The target is an MPN domain-containing protein from Leptospirillum: MANESPQPIFFSMALYQSIVAHARSVHPEECCGLIASDQKGTPVRVIPMTNTLHSPVRYQMDPKEQFSVGKSLRLDGLSLWGIYHSHSISEAYPSVVDVNLAYYPDLFYLITSPVTTPPSLRMFQIKDGKITEVPLIVKEDD

The starting antibody Fv, numbered sequentially along each chain, is: VH: QVQLVQSGAEVKKPGASVKVSCKAFGYTFTDHIMHWVRQAPGQGLEWVGWIEPEEGNTRYAQKFQGRVTMTRDTSISTAYMELSRLRSDDTAVYYCARDPDKFIPRLDSWGQGTMVTVSS VL: DIQMTQSPSSVSASVGDRVTIACQASQYIRQKLNWYQQRPGKAPQLLIYAASSLQSGVPSRFSGSGSGTDFTLTINSLQPEDFATYYCQQTSQVRTTFGGGTKLEIK

The predicted pose of the binder on its target:
Amino acid sequence: MANESPQPIFFSMALYQSIVAHARSVHPEECCGLIASDQKGTPVRVIPMTNTLHSPVRYQMDPKEQFSVGKSLRLDGLSLWGIYHSHSISEAYPSVVDVNLAYYPDLFYLITSPVTTPPSLRMFQIKDGKITEVPLIVKEDD
Amino acid sequence: QVQLVQSGAEVKKPGASVKVSCKAFGYTFTDHIMHWVRQAPGQGLEWVGWIEPEEGNTRYAQKFQGRVTMTRDTSISTAYMELSRLRSDDTAVYYCARDPDKFIPRLDSWGQGTMVTVSS
Amino acid sequence: DIQMTQSPSSVSASVGDRVTIACQASQYIRQKLNWYQQRPGKAPQLLIYAASSLQSGVPSRFSGSGSGTDFTLTINSLQPEDFATYYCQQTSQVRTTFGGGTKLEIK
């Protein structure tokens, strides 16, 4: 039994709204994208990506966009922090497919779902097939 | 098979410049960042900088700003590092090294090294 | 720039021993740390990336651990070919930096 829950991570309202807006813009297809952090590890930028599958149940980020974004982050002095995607009709929890395709165990995996109002956004670490939810708290902007 | 082949050893006088080449084989040259790392005799590794070969963007260690220029020729899959106003403490082996992953920086393939000796 | 401090600077050990090498970052770097092996007269080779991910082709006796500022490389059951110098590298910043190295000598 785990001794402690992971410490919560704070997200700005602007970052939350960017992810939700992206999900809405392609609904009922899944959206996908990246989240970058500053040098302190604070998430600061949402980067929408193209889902090349154009599917309501799966996603695959465009490989050319992945390269371009990776290069841009290094030039801007930012680091990759997380990967997000949407579920179109299910809750914001990793599917078996999501777990099998989680190739970056050191990144946070975020899922947004429109099943609730307002849309949920949940965050996970996925390592060796094990899912650990990390509490995500959306803070109102000042 | 990824392979990086560097130009041969150089002997230079203080104040001169040196240009080291690194030819890439076994991958798409423009897809991956190329780093330069040096090692003075008996010393540790020191990062010099990197070049992104598709667009030619560069980043240099602070210590080398103003003295190093990294370029590439994509038609022959070759990266270059030029170091100017050489000093005796620039004597080192200079390595090129490939960074294969856009999201997890690492140096998974290294050239054989180019010895640059600066002596009067 | 982030400074990387390795300890010890050298260590002597026997074949079959378990060896642990430490690397400390001057500020928080999450898991953005790599380990390299350099045998005498050779270019460095990548062993571990992202603190604990084993590079393809590297023996399983090598492992990495740590997060934040404190990291370790562990060699279980030391072999004669492990006689080398080991370097850590932070990749949290664009201006990446290496540790000073740890020389592993076999008794």

Every structure and every effect on binding described here is a computational prediction, not a measurement.

With heavy-chain Asp99Thr, the binder is predicted to hold the target less firmly. Asp99, in CDR-H3, forms a salt bridge with Arg74 on a target helix, and the threonine variant cannot be placed reliably. The likely cost is the loss of a negative partner for that arginine. The starting design remains the running best.

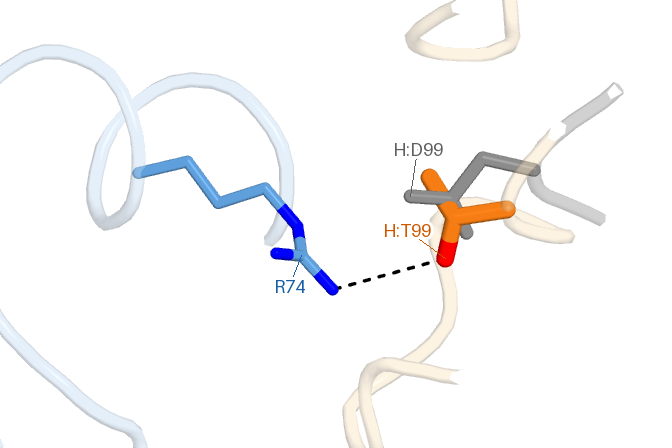
Heavy-chain Asp99Thr beside target Arg74, with the old side chain in gray, the new one in orange and the target in blue. In every panel, a dashed line is a polar contact in that particular model; a bond that most other predictions lack is treated as absent in the text.

The heavy-chain Lys102Tyr mutation greatly boosts predicted affinity. The CDR-H3 lysine lies against target Phe67 and Gly70, and its backbone hydrogen-bonds to target Arg74. Tyrosine keeps these contacts and also packs against target Lys71 and Arg74. Because glycine has no side chain, it plausibly leaves a flat patch of helix that suits a ring. Heavy-chain Asp31 now reaches target Phe67, while heavy-chain Phe103 loses target Leu34 and light-chain Val94 loses target Arg74. This variant becomes the running best.

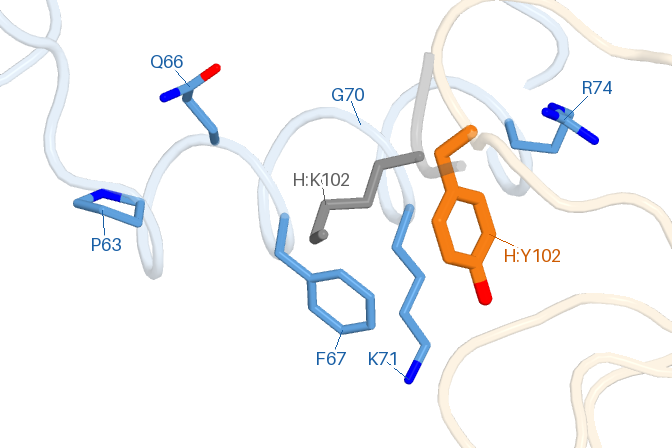
Heavy-chain Lys102Tyr with target Phe67, Gly70, Lys71 and Arg74.

Heavy-chain Ile104Val probably makes no difference to modelled binding. Either side chain at this CDR-H3 position rests against the target's Tyr104, so isoleucine's extra carbon seems dispensable. The running best keeps isoleucine.

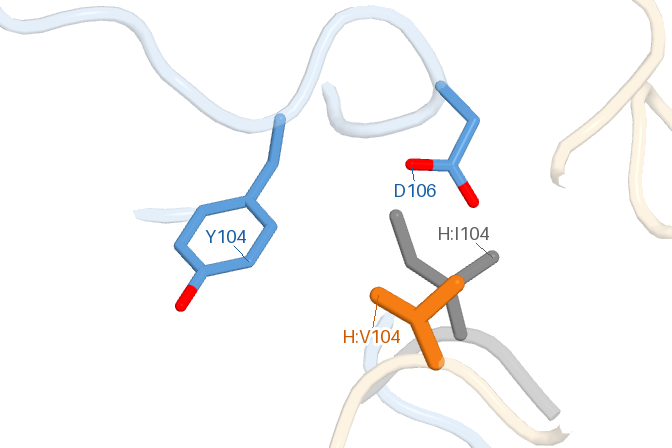
Heavy-chain Ile104Val with target Tyr104 and Asp106.

With light-chain Arg30Ser, the binder is expected to hold the target about as firmly. In CDR-L1, arginine packs against target Trp81 and Phe108 and hydrogen-bonds to the backbone of target Trp81 and Asp106, whereas serine makes no lasting contact. Light-chain Lys32 trades its salt bridge with target Asp106 for a hydrogen bond to target Ser79. The arginine's contacts apparently add little or are easily compensated. The mutation is not kept.

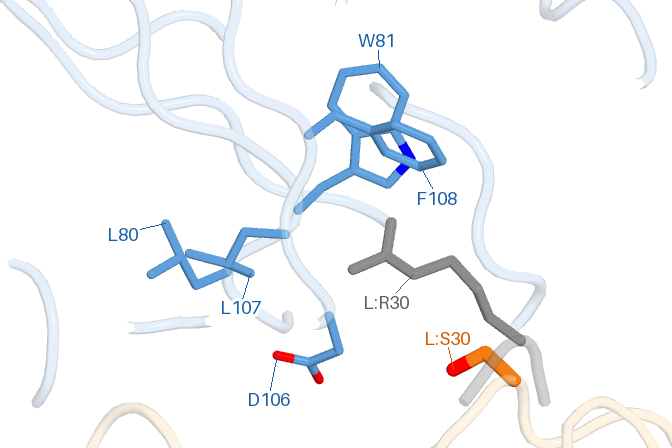
Light-chain Arg30Ser with target Trp81, Asp106 and Phe108.

The heavy-chain Tyr102Arg mutation severely compromises computed affinity. Tyrosine covers the target helix from Phe67 to Arg74, and with arginine there is no dependable bound structure. A flexible, positive side chain presumably replaces the ring poorly, especially next to target Lys71 and Arg74, which fits the weaker prediction for lysine. Tyrosine stays.

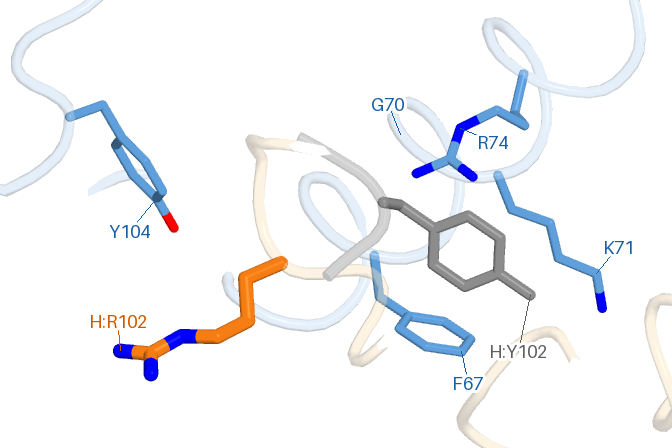
Heavy-chain Tyr102Arg, overlaid on the earlier design's pose, with target Phe67, Gly70, Lys71 and Arg74.

Light-chain Ser92Val probably leaves predicted binding unchanged. This CDR-L3 residue hydrogen-bonds to target Ser79 through its backbone, which valine does too. A backbone bond can survive a change of side chain, and the small branched group seems to add little. Serine remains in the running best.

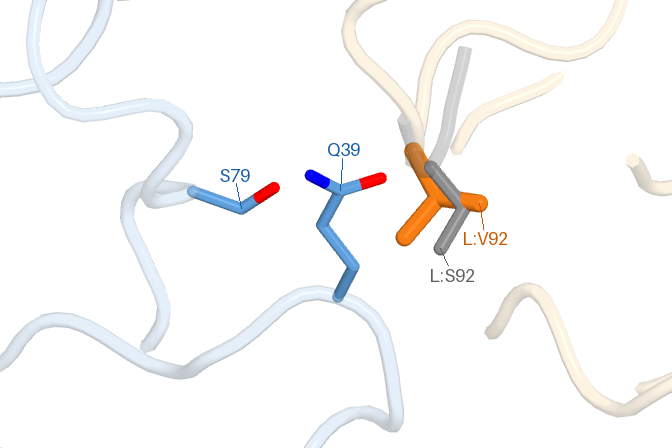
Light-chain Ser92Val with target Gln39 and Ser79.

With heavy-chain Arg59Val/Asp99Gln/Phe103Leu, the binder is predicted to hold the target far less firmly. Arg59, in CDR-H2, packs against target Leu75 and hydrogen-bonds to its backbone. In CDR-H3, Asp99 pairs with target Arg74, and Phe103 sits among target Gln66, Gly70, Leu80 and Tyr104. The variant has no trustworthy placement. Losing the charge at 99 may hurt, as with threonine, but its share cannot be separated from the loss of the arginine or the ring. All three mutations are dropped.

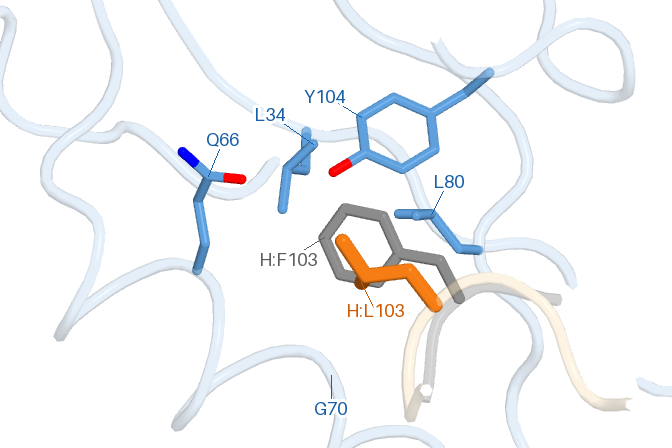
Heavy-chain Phe103Leu with target Leu34, Gln66, Gly70, Leu80 and Tyr104.

The heavy-chain Asn57Ile mutation spares predicted affinity. Both residues at this CDR-H2 position touch target Leu75, so a more hydrophobic partner brings no evident gain. Any benefit may be offset elsewhere, since heavy-chain Trp50 stops packing against target Arg74 and light-chain Gln93 against target Gln39. Asparagine is retained.

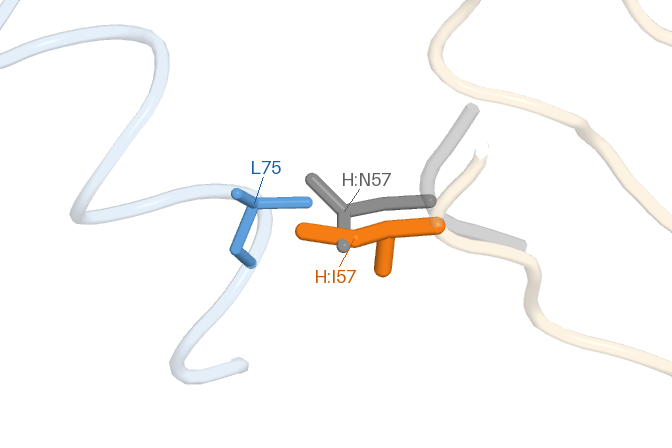
Heavy-chain Asn57Ile with target Leu75.

Light-chain Ser92Leu probably improves binding in the model. Serine's backbone hydrogen bond to target Ser79 gives way to glancing contacts with target Ser37, Gln39, Lys40, Gly41 and Ser79, and heavy-chain Phe103 regains target Leu34. Leucine may reach a target loop that the shorter valine cannot, though such light contacts explain the gain only partly. The running best now carries this leucine along with heavy-chain Tyr102.

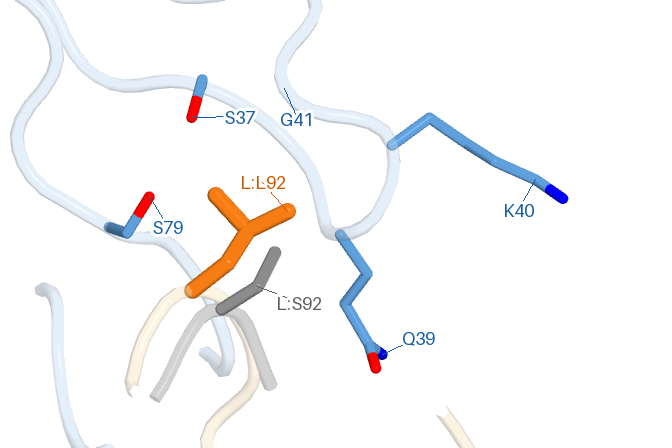
Light-chain Ser92Leu with target Ser37, Gln39, Lys40, Gly41 and Ser79.

With heavy-chain Tyr102Asp/Pro105Gln and light-chain Ser52Gln, the binder is expected to hold the target much less firmly. Aspartate keeps none of the tyrosine's steady contacts with the helix. Gln105, in CDR-H3, still packs against target Arg74 as proline does, but heavy-chain Trp50 and Asp101 lose their contacts with that arginine. In CDR-L2, a hydrogen bond to target Lys127 fades to a graze. The missing ring is the likeliest cause, although this variant does not isolate it. The running best is unchanged.

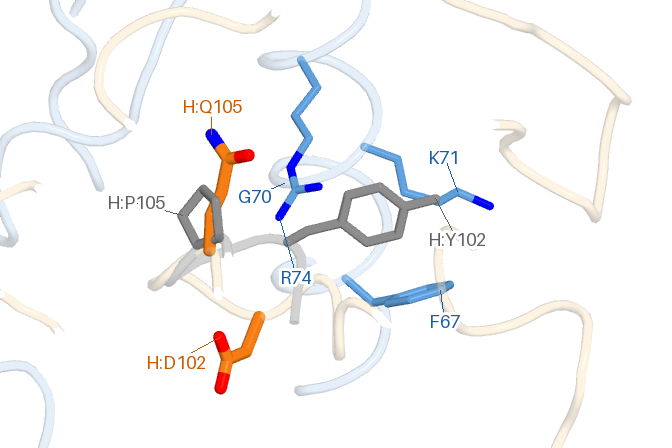
Heavy-chain Tyr102Asp/Pro105Gln with target Phe67, Gly70, Lys71 and Arg74.

The heavy-chain Glu52Trp/Glu55Met and light-chain Ser52Glu mutations together sharply compromise predicted affinity. Both CDR-H2 glutamates form salt bridges with target Lys71, and the serine hydrogen-bonds to target Lys127. The variant's binding geometry is uncertain. Removing two acids from around a lysine is a plausible cause, but tryptophan's bulk or the light-chain change could also contribute. None is carried forward.

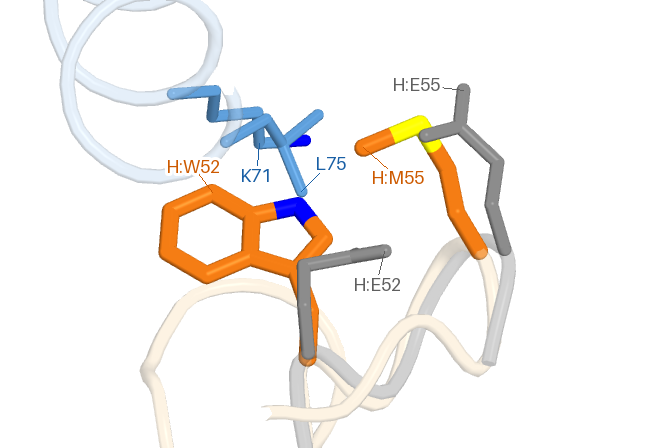
Heavy-chain Glu52Trp/Glu55Met with target Lys71 and Leu75.

Heavy-chain Ile104Arg probably has no net effect on computed binding. Arginine preserves the packing against target Tyr104 and adds a salt bridge to target Asp106. However, light-chain Lys32 loses its own bridge to that aspartate, so one charge pair may simply replace another. Isoleucine stays in the running best.

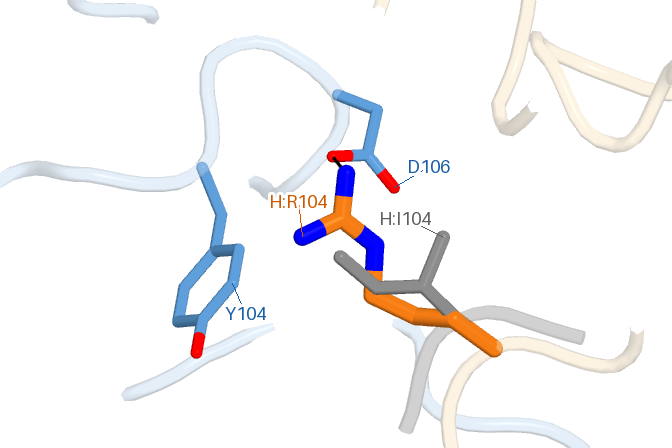
Heavy-chain Ile104Arg with target Tyr104 and Asp106.

With heavy-chain Asp31Glu, the binder is predicted to hold the target about as firmly. Both acids at this CDR-H1 position lean on target Phe67, and the longer one finds no new partner. The mutation is not adopted.

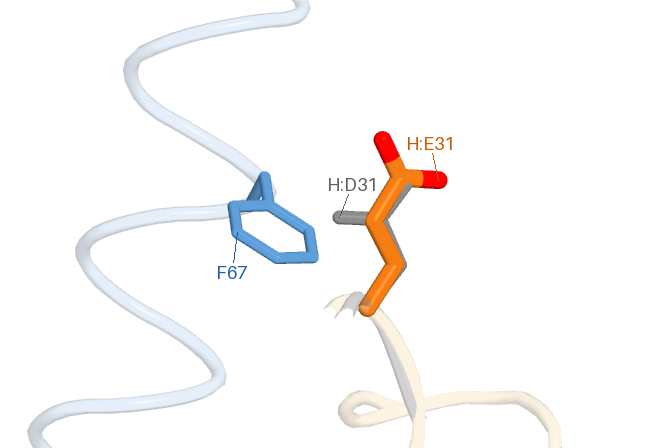
Heavy-chain Asp31Glu with target Phe67.

The light-chain Arg30Asp mutation spares modelled affinity. Arginine's packing against target Trp81 and Phe108 is replaced by faint contact with target Asp106 and Phe108. Meanwhile, light-chain Gln31 gains a hydrogen bond to target Lys127, and the light-chain Leu92 backbone gains one to target Ser79. Tolerance of both serine and a reversed charge suggests a permissive position. The running best stands.

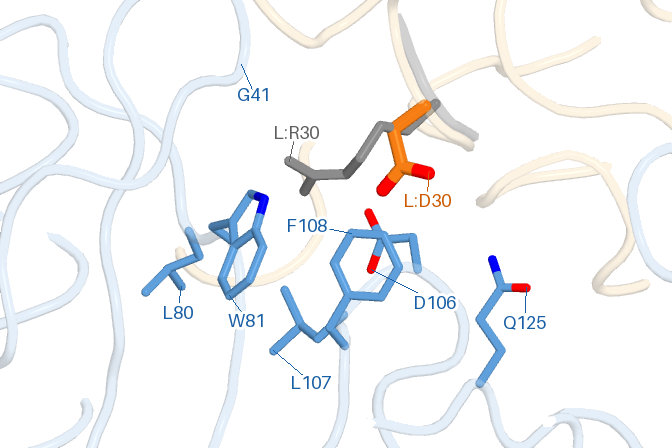
Light-chain Arg30Asp with target Trp81, Asp106 and Phe108.

Heavy-chain Glu54Thr/Asn57Leu with light-chain Leu92Ser probably impairs binding, and by a large predicted margin. In CDR-H2, Thr54 offers target Lys71 a hydrogen bond in place of a salt bridge, while Leu57 keeps the contact with target Leu75. Light-chain Ser92 only brushes target Ser79 and no longer reaches the target loop around Lys40. Contacts to target Arg74, Leu80 and Trp81 are also lost elsewhere. Undoing the favorable leucine and removing an acid may both matter, in unknown proportions. The variant is set aside.

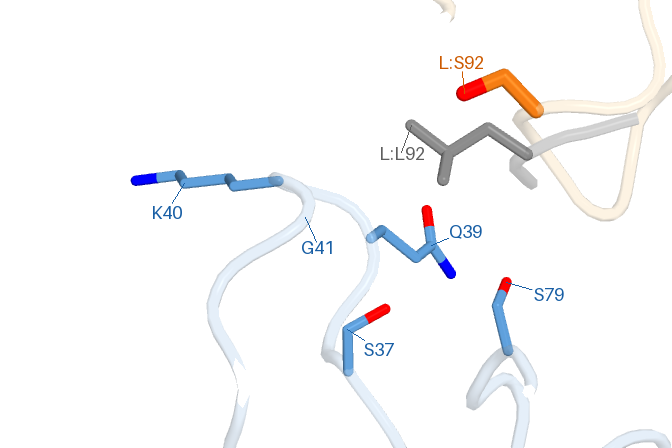
Light-chain Leu92Ser with target Gln39, Lys40, Gly41 and Ser79.

With heavy-chain Asp99Glu/Ile104Arg and light-chain Arg30Ile, the binder is predicted to hold the target more firmly. Glu99 preserves the salt bridge to target Arg74, and Arg104 adds one to target Asp106 while still lying against target Tyr104. Light-chain residue 30 moves from target Trp81 and Phe108 to target Gly41, where light-chain Tyr28 joins it, and light-chain Leu92 settles against target Gln39 and Lys40. These gains appear to outweigh what target Arg74 loses: packing from heavy-chain Trp50 and hydrogen bonds from the backbone of heavy-chain Asp101 and Tyr102. Ile104Arg is neutral alone and the other two are not tested singly, so the credit belongs to the combination, which becomes the running best.

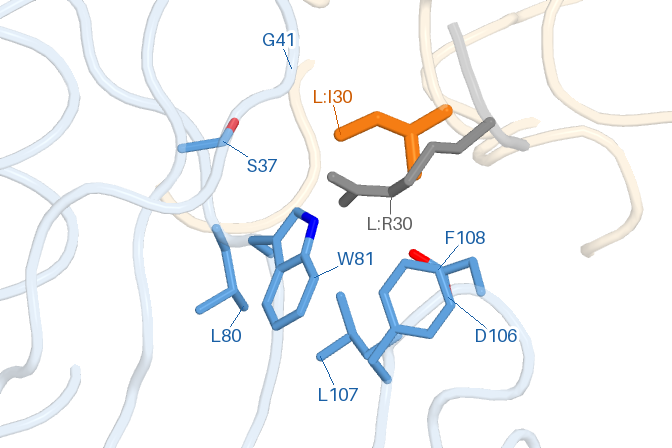
Light-chain Arg30Ile with target Gly41, Trp81, Asp106 and Phe108.

The best design overall combines heavy-chain Asp99Glu/Lys102Tyr/Ile104Arg with light-chain Arg30Ile/Ser92Leu. Its interface is modelled with confidence, and it is predicted to bind far better than the start.

Its sequence is: VH: QVQLVQSGAEVKKPGASVKVSCKAFGYTFTDHIMHWVRQAPGQGLEWVGWIEPEEGNTRYAQKFQGRVTMTRDTSISTAYMELSRLRSDDTAVYYCAREPDYFRPRLDSWGQGTMVTVSS VL: DIQMTQSPSSVSASVGDRVTIACQASQYIIQKLNWYQQRPGKAPQLLIYAASSLQSGVPSRFSGSGSGTDFTLTINSLQPEDFATYYCQQTLQVRTTFGGGTKLEIK

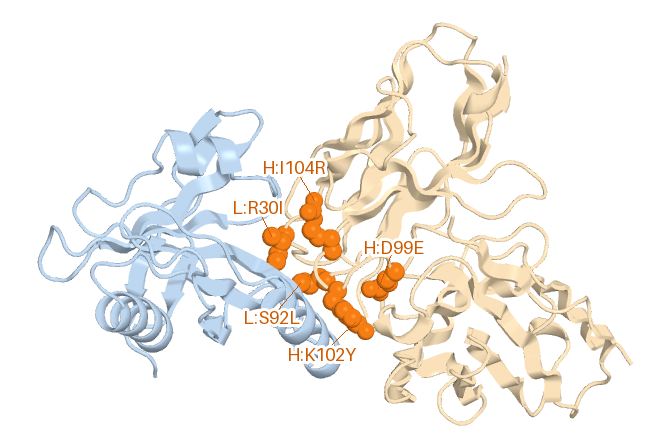
The final complex, with the target in pale blue, the binder in pale orange and the side chains that differ from the start as orange spheres.

The predictions favor a binder that covers the target helix around Gly70 with aromatic rings and meets its positive charges with acids. The clearest preference is for tyrosine at heavy-chain 102, followed by an acid, aspartate or glutamate, at heavy-chain 99 facing target Arg74. Heavy-chain Phe103 and the CDR-H2 glutamates around target Lys71 also look worth keeping, although that evidence comes from combined mutations.

At light-chain 92, the predictions prefer leucine, apparently for its reach to the target loop from Gln39 to Gly41. Heavy-chain 31, 57 and 104 and light-chain 30 tolerate the single substitutions tried, and heavy-chain Arg104 and light-chain Ile30 are favored as a set with heavy-chain Glu99. The changes to avoid are a charged side chain at heavy-chain 102 and the removal of acids facing target Lys71 and Arg74.